Engineer: The target is a YolD-like family protein from a Clostridiaceae bacterium: MKLERLITKGVQQNIPIEIQILLWNMQNKLRKQQKEINYLQVYRLEAIQKHLQLIEHTAEQPFYQMSYYCVVENAVTEKVYIIETDYHTKLVETMLLASEY

The starting antibody Fv, numbered sequentially along each chain, is: VH: QVQLQESGPGLVKPSETLSLTCTVSGYSISSRYFWGWIRQPPGKGLEWIGSILYKEDTLYNPSLKTRVTISVDTSKNQFSLKLSSVTAADTAVYYCARRPFENPEEAFMFKIEFQIWGQGTMVTVSS VL: QSALTQPPSASGSPGQSVTISCTGTSSNSRGLYFISWYQQHPGKAPKLMIYEVTFRASGVPDRFSGSKSGNTASLTVSGLQAEDEADYYCSSFVRSFEYVFGGGTKLTVL

Backbone model:
């Protein structure tokens, strides 16, 4: 099954590319650690300082929790989802702001 | 191996400025970094003073914020603590410490804990 | 956030288990996800034992374990040995700008 990854306009405009890459890498870690994952993955982004980013990744069923502090160029405070949609011939993960859900 | 060593005067007079340097070996601080200062008064618990990270962004303990400056000298591979207007309450062992890297592919992604510590240096504030 | 509260002392005999608590305020459950535990022998720098509530730092024996329930994180030392006699500090990074240590627990091995 083919995996495709998309971002919304809100993500493109509000989430720096460096942080988008970090979120995709955290999503990759999740898929390596769990055979089954929730369709909804929650990423809470908190700017502690301009260059200090907290990223808190959670999901409910199955439970997952992982957090990182990252040194970045521009930290942001946002709530971001990665949502899985199964189109039978492909699997699509879409990164979007929680406000766009 | 990354090693940290504190240096500076062991005795400081009241109202003066305490000044300490942490020398880092085995790792270059010319890129992204996260370094901290922690102190421990004799017979008392640990107190975080502050931290310095990439592009000299700083985090300070609010109780000390008005008196604390942390700086980095990348050319000497050192970072420093200055604590102004000291009193006897500032008598403590002072530690410098570093946070570990969590993932080599994402070298700037790390946990918040301090894994690598210096030996500590005692600073006494006394006339 | 708020101070982390630890009992000032704990004790146990060799081979027994001892649990040290670390209690934060009820207002920040996310703070407890970042609880770390440090061991400190007299005259030595602190050593990281547990991070993110449950994970052992490299080289730490599995008789050291961490957990949480509500606003309280716990460090459990099983199979107590003489070298476990030390001060133990919990710590957390509170969200706005602060790294906080608990007051410390002196563990005595009887």
């Amino acid at each position: 099954m083919k995996l495709e990854r998309l971002i919304t306009k809100g993500v493109q405009q509000n989430i720096p590319i460096e942080i988008q890459i970090l979120l995709w890498n955290m999503q990759n870690k999740l898929r390596k650690q769990q055979k089954e994952i929730n369709y909804l993955q929650v990423y809470r982004l908190e700017a502690i300082q301009k260059h200090l980013q907290l990223i808190e990744h959670t999901a409910e069923q199955p439970f997952y929790q992982m957090s990182y502090y990252c040194v970045v160029e521009n930290a942001v405070t946002e709530k971001v989802y990665i949502i899985e949609t199964d189109y039978h011939t492909k699997l699509v993960e879409t990164m979007l702001l929680a406000s766009e859900y | 191996q990354v090693q940290l060593q504190e240096s500076g005067p062991g005795l400081v007079k009241p109202s003066e400025t305490l000044s300490l340097t942490c020398t880092v070996s085995g790792y270059s601080i010319s890129s992204r970094y996260f370094w901290g200062w922690i102190r421990q008064p004799p017979g008392k618990g640990l107190e975080w003073i502050g931290s310095i990270l990439y592009k000299e962004d700083t985090l300070y303990n609010p109780s000390l914020k008005t008196r604390v400056t942390i700086s980095v000298d990348t050319s000497k591979n050192q970072f420093s603590l200055k604590l102004s207007s000291v009193t006897a309450a500032d008598t403590a062992v002072y530690y410098c410490a570093r946070r570990p890297f969590e993932n080599p592919e994402e070298a700037f992604m790390f946990k918040i804990e301090f894994q690598i510590w210096g030996q500590g240096t005692m600073v006494t504030v006394s006339s | 956030q708020s101070a982390l509260t630890q009992p000032p002392s704990a004790s146990g005999s060799p081979g027994q288990s001892v649990t040290i608590s670390c209690t934060g305020t009820s207002s920040n459950s996310r703070g407890l996800y970042f609880i770390s535990w440090y061991q400190q022998h007299p005259g030595k720098a602190p050593k990281l034992m547990i991070y993110e509530v449950t994970f052992r730092a490299s080289g730490v024996p599995d008789r050291f374990s961490g957990s949480k329930s509500g606003n309280t994180a716990s460090l459990t030392v099983s199979g107590l040995q003489a070298e476990d006699e030390a001060d133990y500090y919990c710590s957390s990074f509170v969200r706005s700008f602060e790294y906080v240590f608990g007051g410390g627990t002196k563990l005595t091995v009887l």

Where do they meet?

Analyst: Heavy-chain CDR-H2 sits at the target's Q49 to L52 turn, CDR-H3 pairs with the strand carrying Y69 and V71, and the light chain reaches E46, E56 and S67. All structures and binding changes here come from a model's assessment of each interface, not from measurement.

Engineer: The first trial is heavy-chain E106F+F108W with light-chain F93V. What do those positions touch?

Analyst: E106 rests on the target's N25, F108 shares a backbone hydrogen bond with V71, and F93 lies against I48 and Y69. Predicted binding is essentially unchanged, so the start stays. F106 still meets N25, W108 reaches the helical E18 and L22, and V93 only grazes Y69. Gains and losses may cancel.

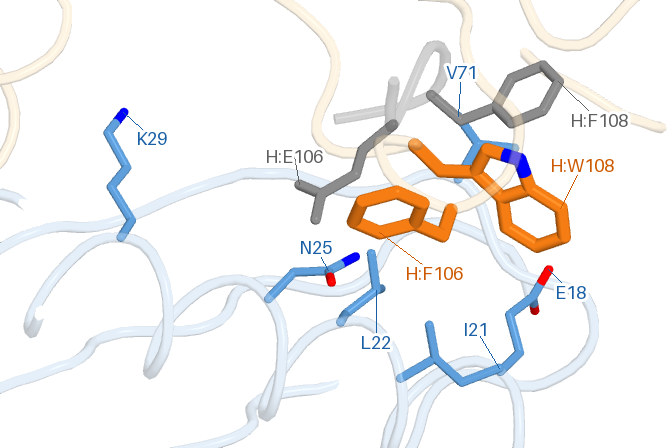
Heavy-chain E106F+F108W near the target's E18, L22 and N25, with old side chains gray, new ones orange and target residues blue. Only one of the repeated predictions is pictured each time, with dashes for its possible hydrogen bonds; the description keeps to bonds found in a majority of the models.

Engineer: What about light-chain R95K, where the arginine forms a salt bridge with the target's E46?

Analyst: It is expected to make little difference and is not kept. The shorter lysine finds no lasting partner, but light-chain R30 also leaves the like-charged target R44, which might compensate.

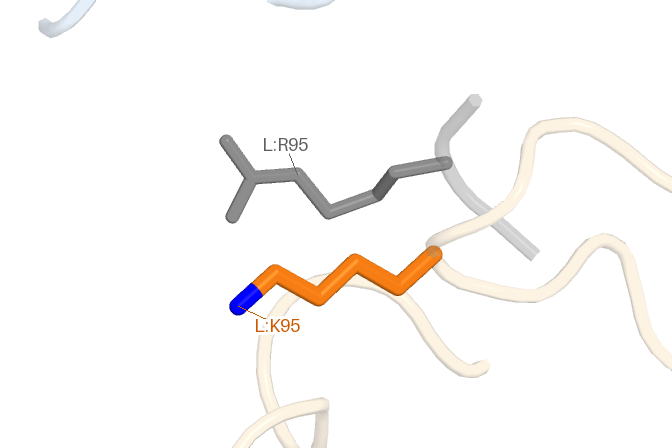
Light-chain R95K, with the old binder laid onto the new pose and no target residue close enough to draw.

Engineer: And heavy-chain R32I+F110H?

Analyst: R32 bridges the target's E18 and E73 and hydrogen-bonds to the V71 backbone. F110 pairs with the Y69 backbone and covers Y69 to V71. The pair is expected to hurt, and the model cannot place the variant reliably. Losing charge pairing or hydrophobic cover could be responsible.

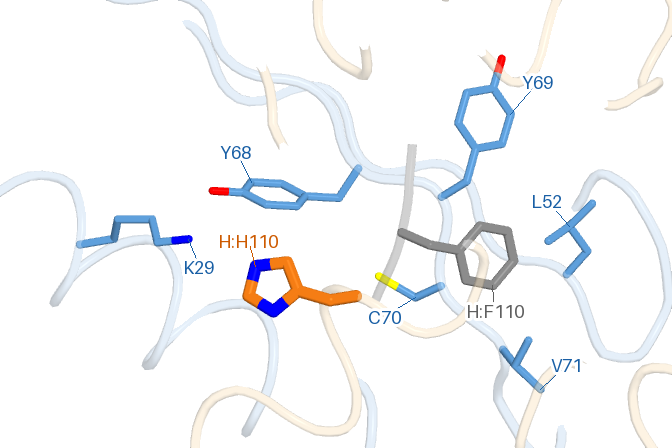
Heavy-chain F110H by the target's Y69, C70 and V71.

Engineer: Next is heavy-chain Y54H+F108V.

Analyst: Y54 lies against the target's H51, V71 and E73, hydrogen-bonding to E73, while F108 has its backbone bond to V71. This is expected to hurt, with no dependable pose. Histidine may be too short to replace the tyrosine, though F108V could contribute.

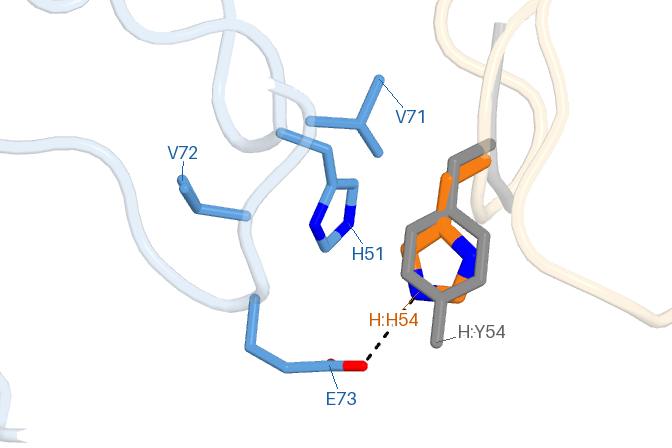
Heavy-chain Y54H near the target's H51, V71 and E73.

Engineer: What does heavy-chain L59F do? The leucine leans on the target's Q49.

Analyst: It is expected to help, and becomes the best design so far. The ring keeps Q49 and adds L52, plausibly burying more hydrophobic surface. Heavy-chain E56 also gains a salt bridge to the target's K50 and a hydrogen bond to H51, while heavy-chain K55 loses its bridge to E73.

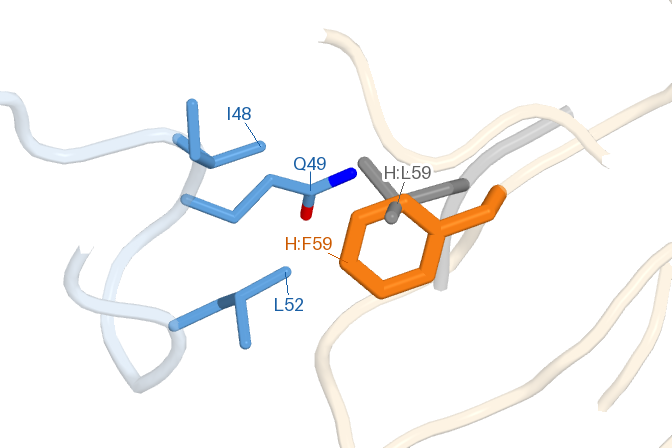
Heavy-chain L59F beside the target's Q49 and L52.

Engineer: On that background, how does heavy-chain D57E fare?

Analyst: D57 nestles against the target's Q49, K50 and H51, hydrogen-bonding to the backbone of the latter two. Lengthening it is expected to hurt. Glutamate keeps those bonds but sits closely only against H51, and heavy-chain F34 loses the target's L52. The extra carbon probably spoils the fit at this turn.

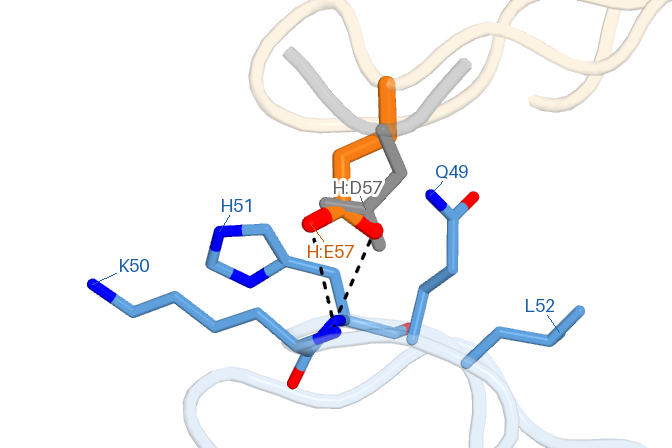
Heavy-chain D57E at the target's Q49, K50 and H51.

Engineer: Consider heavy-chain D57W with light-chain Y33D+S96R.

Analyst: D57 holds that same turn, while Y33 just brushes the target's M66, and S96 its I48. The set is expected to hurt badly, leaving the binding mode uncertain. A bulky indole cannot mimic a small carboxylate, although the new light-chain charges may also matter.

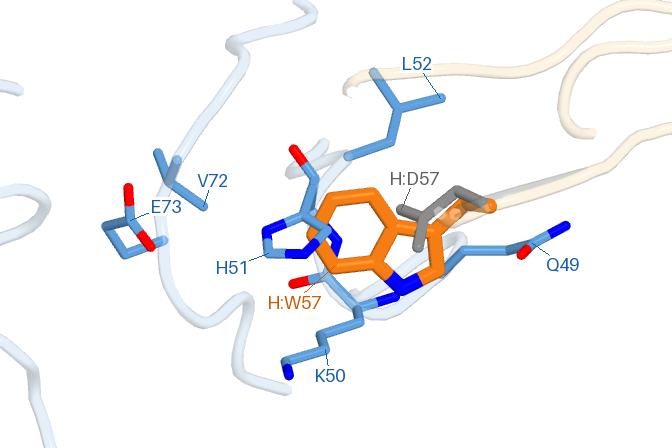
Heavy-chain D57W laid onto the earlier design's pose, near the target's Q49, K50 and H51.

Engineer: What happens with heavy-chain F34I+F59G+F108L?

Analyst: F34 touches the target's L52, F59 covers Q49 and L52, and F108 now lies on N25, M26 and K29. Replacing these rings is expected to hurt. I34 loses contact, G59 hardly reaches Q49, and L108 skims L22 and C70. Heavy-chain E56 also loses its bonds to the turn. Uncovering L52 is a likely cost, but no mutation is isolated.

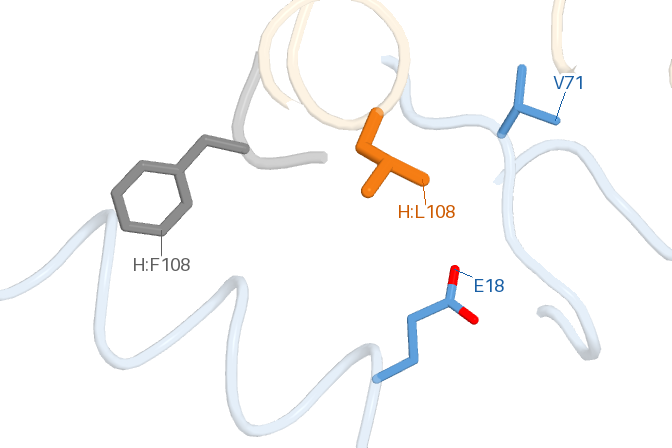
Heavy-chain F108L near the target's E18 and V71, with the old binder laid onto the new pose.

Engineer: Now heavy-chain E106L with light-chain F34R.

Analyst: E106 has no regular partner at this stage, and light-chain F34 rests on the target's Y69. Together they are expected to help, and both join L59F in the best design so far. L106 remains unengaged, while R34 hydrogen-bonds to the target's S67 backbone. Arginine suits a strand's exposed carbonyls, and the pair also adds positive charge facing a site with several glutamates. Either could contribute.

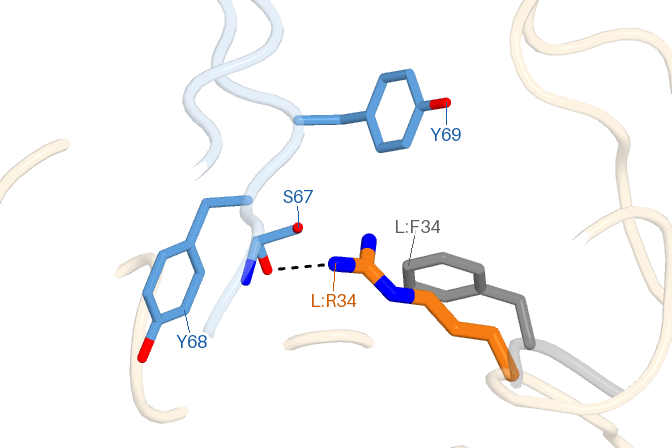
Light-chain F34R alongside the target's S67, Y68 and Y69.

Engineer: How does heavy-chain D57E behave in this design?

Analyst: Here D57 contacts the target's Q49 and H51, bonding to the H51 backbone. The mutation is expected to hurt severely. The pose shifts, glutamate only skims Q49, H51 and L52, and heavy-chain E56 loses its bridge to K50. The charge is unchanged in both D57E trials, so length seems to be the problem.

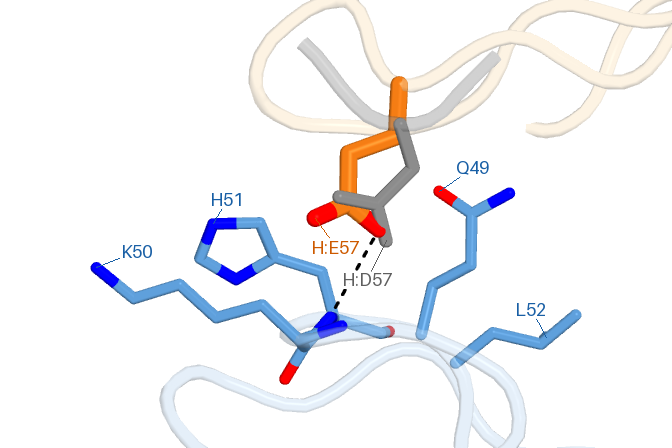
Heavy-chain D57E with the target's Q49, H51 and L52.

Engineer: Then comes heavy-chain Y54F+P104L with light-chain F97N.

Analyst: Y54 hydrogen-bonds to the target's E73 beside H51 and V71, P104 touches L22, and F97 lies over L52 and Y69. The combination is expected to hurt greatly, and no convincing pose emerges. It removes a hydroxyl, a loop constraint and a hydrophobic ring at once, so the cause is unresolved.

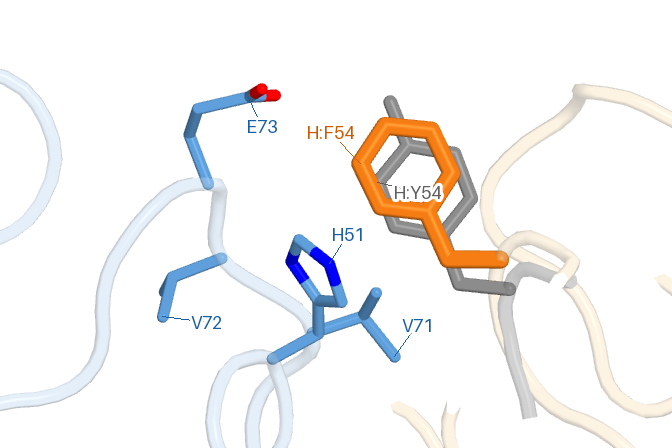
Heavy-chain Y54F near the target's H51, V71 and E73.

Engineer: What of heavy-chain F101M+F108I with light-chain S96M?

Analyst: F101 spans the target's L52, Y69 and V71, whereas F108 grazes K29 and S96 grazes I48. This is expected to hurt a great deal, and the antibody's placement becomes unreliable. F101 had most contact to lose, so I suspect flexible methionine substitutes poorly for its flat ring.

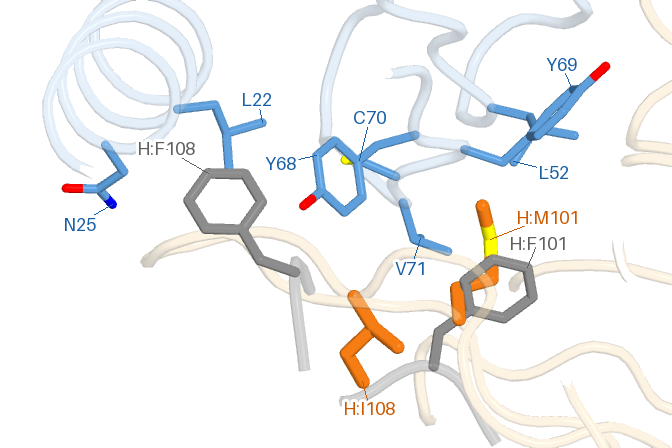
Heavy-chain F101M+F108I laid onto the earlier design's pose, near the target's L52, Y69 and V71.

Engineer: And heavy-chain F110V with light-chain S96G?

Analyst: F110 by now makes no consistent contact, and S96 is at the fringe of the target's I48. The pair is expected to hurt. Yet V110 pairs with the Y69 backbone and touches C70, and G96 brushes I48 and Y69. Heavy-chain K111 loses the target's Y68, but the contacts give no clear explanation.

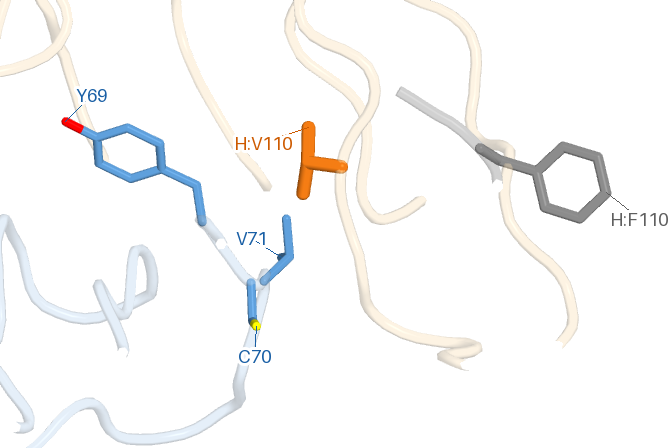
Heavy-chain F110V by the target's Y69 and C70, with the old binder laid onto the new pose.

Engineer: Take heavy-chain F59L+E105R with light-chain R34S.

Analyst: F59 covers the target's Q49 and L52, E105 scarcely meets N25, and R34 bonds to the S67 backbone. These are expected to hurt sharply, with no trustworthy pose. Removing F59 and R34 plausibly undoes earlier gains, though the charge reversal at 105 may add to the loss.

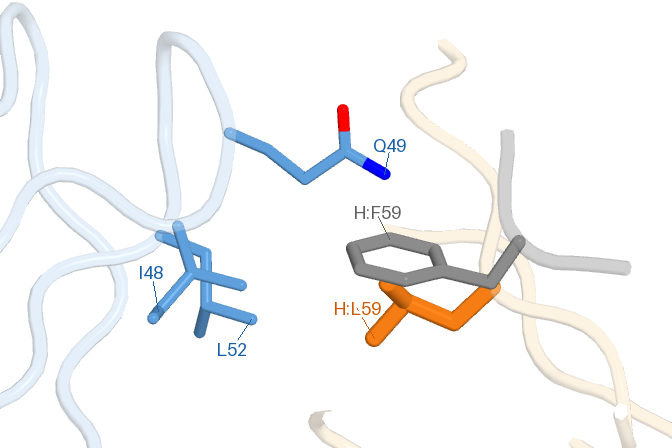
Heavy-chain F59L near the target's Q49 and L52.

Engineer: What about heavy-chain K55R with light-chain R30F+Y33Q?

Analyst: None of those residues holds a stable target contact in the best design so far. The mutations are expected to help, and all are kept. F30 settles against the target's Y69, while R55 and Q33 stay unengaged. The new aromatic contact is the likeliest reason, though it is not tested alone.

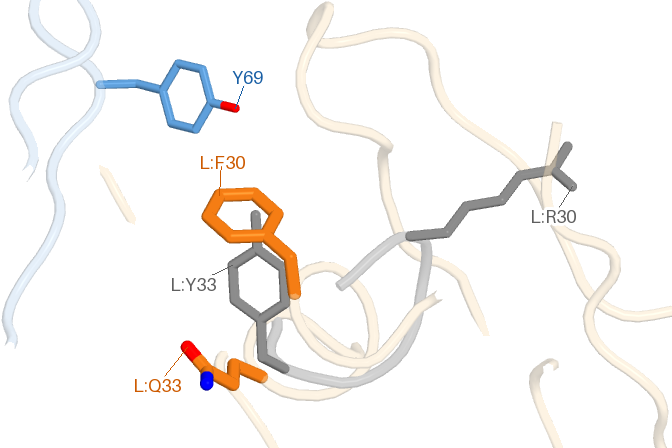
Light-chain R30F+Y33Q with the target's Y69, the old binder laid onto the new pose.

Engineer: Which design is best overall?

Analyst: The one carrying heavy-chain K55R+L59F+E106L and light-chain R30F+Y33Q+F34R. It is predicted to bind far better than the start, with moderate confidence in its interface: VH: QVQLQESGPGLVKPSETLSLTCTVSGYSISSRYFWGWIRQPPGKGLEWIGSILYREDTFYNPSLKTRVTISVDTSKNQFSLKLSSVTAADTAVYYCARRPFENPELAFMFKIEFQIWGQGTMVTVSS VL: QSALTQPPSASGSPGQSVTISCTGTSSNSFGLQRISWYQQHPGKAPKLMIYEVTFRASGVPDRFSGSKSGNTASLTVSGLQAEDEADYYCSSFVRSFEYVFGGGTKLTVL

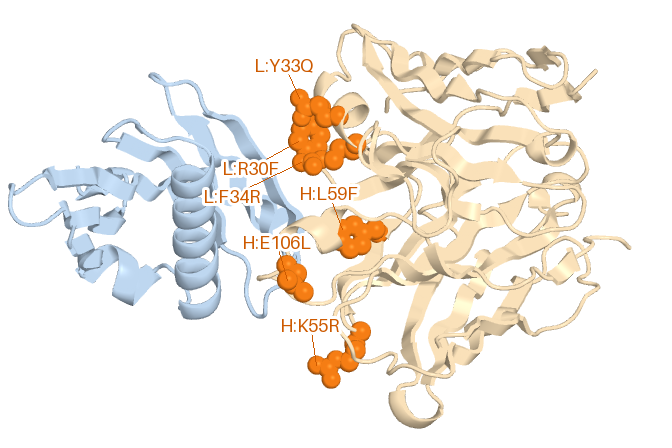
The final complex, target pale blue and binder pale orange, with side chains that differ from the start as orange spheres.

Engineer: So what does this target want from a binder?

Analyst: The predictions favor aromatic cover over its L52, Y69 and V71, supplied by heavy-chain F59 and F101 and light-chain F30, F93 and F97. Of these, only F59 is supported by a single mutation.

Around that patch, they favor matched polar groups. At the target's Q49 to H51 turn, heavy-chain D57 provides a short carboxylate and E56 pairs with K50. Heavy-chain R32 meets the target's E18 and E73, and the heavy-chain Y54 hydroxyl bonds to E73. Light-chain R34 reaches the target's S67 backbone, and light-chain R95 bridges E46 and E56, although lysine was tolerated there early on.

The clearest thing to avoid is lengthening heavy-chain D57. On weaker evidence from combined mutations, the predictions also disfavor stripping rings from the hydrophobic patch or replacing heavy-chain R32, Y54 or F110.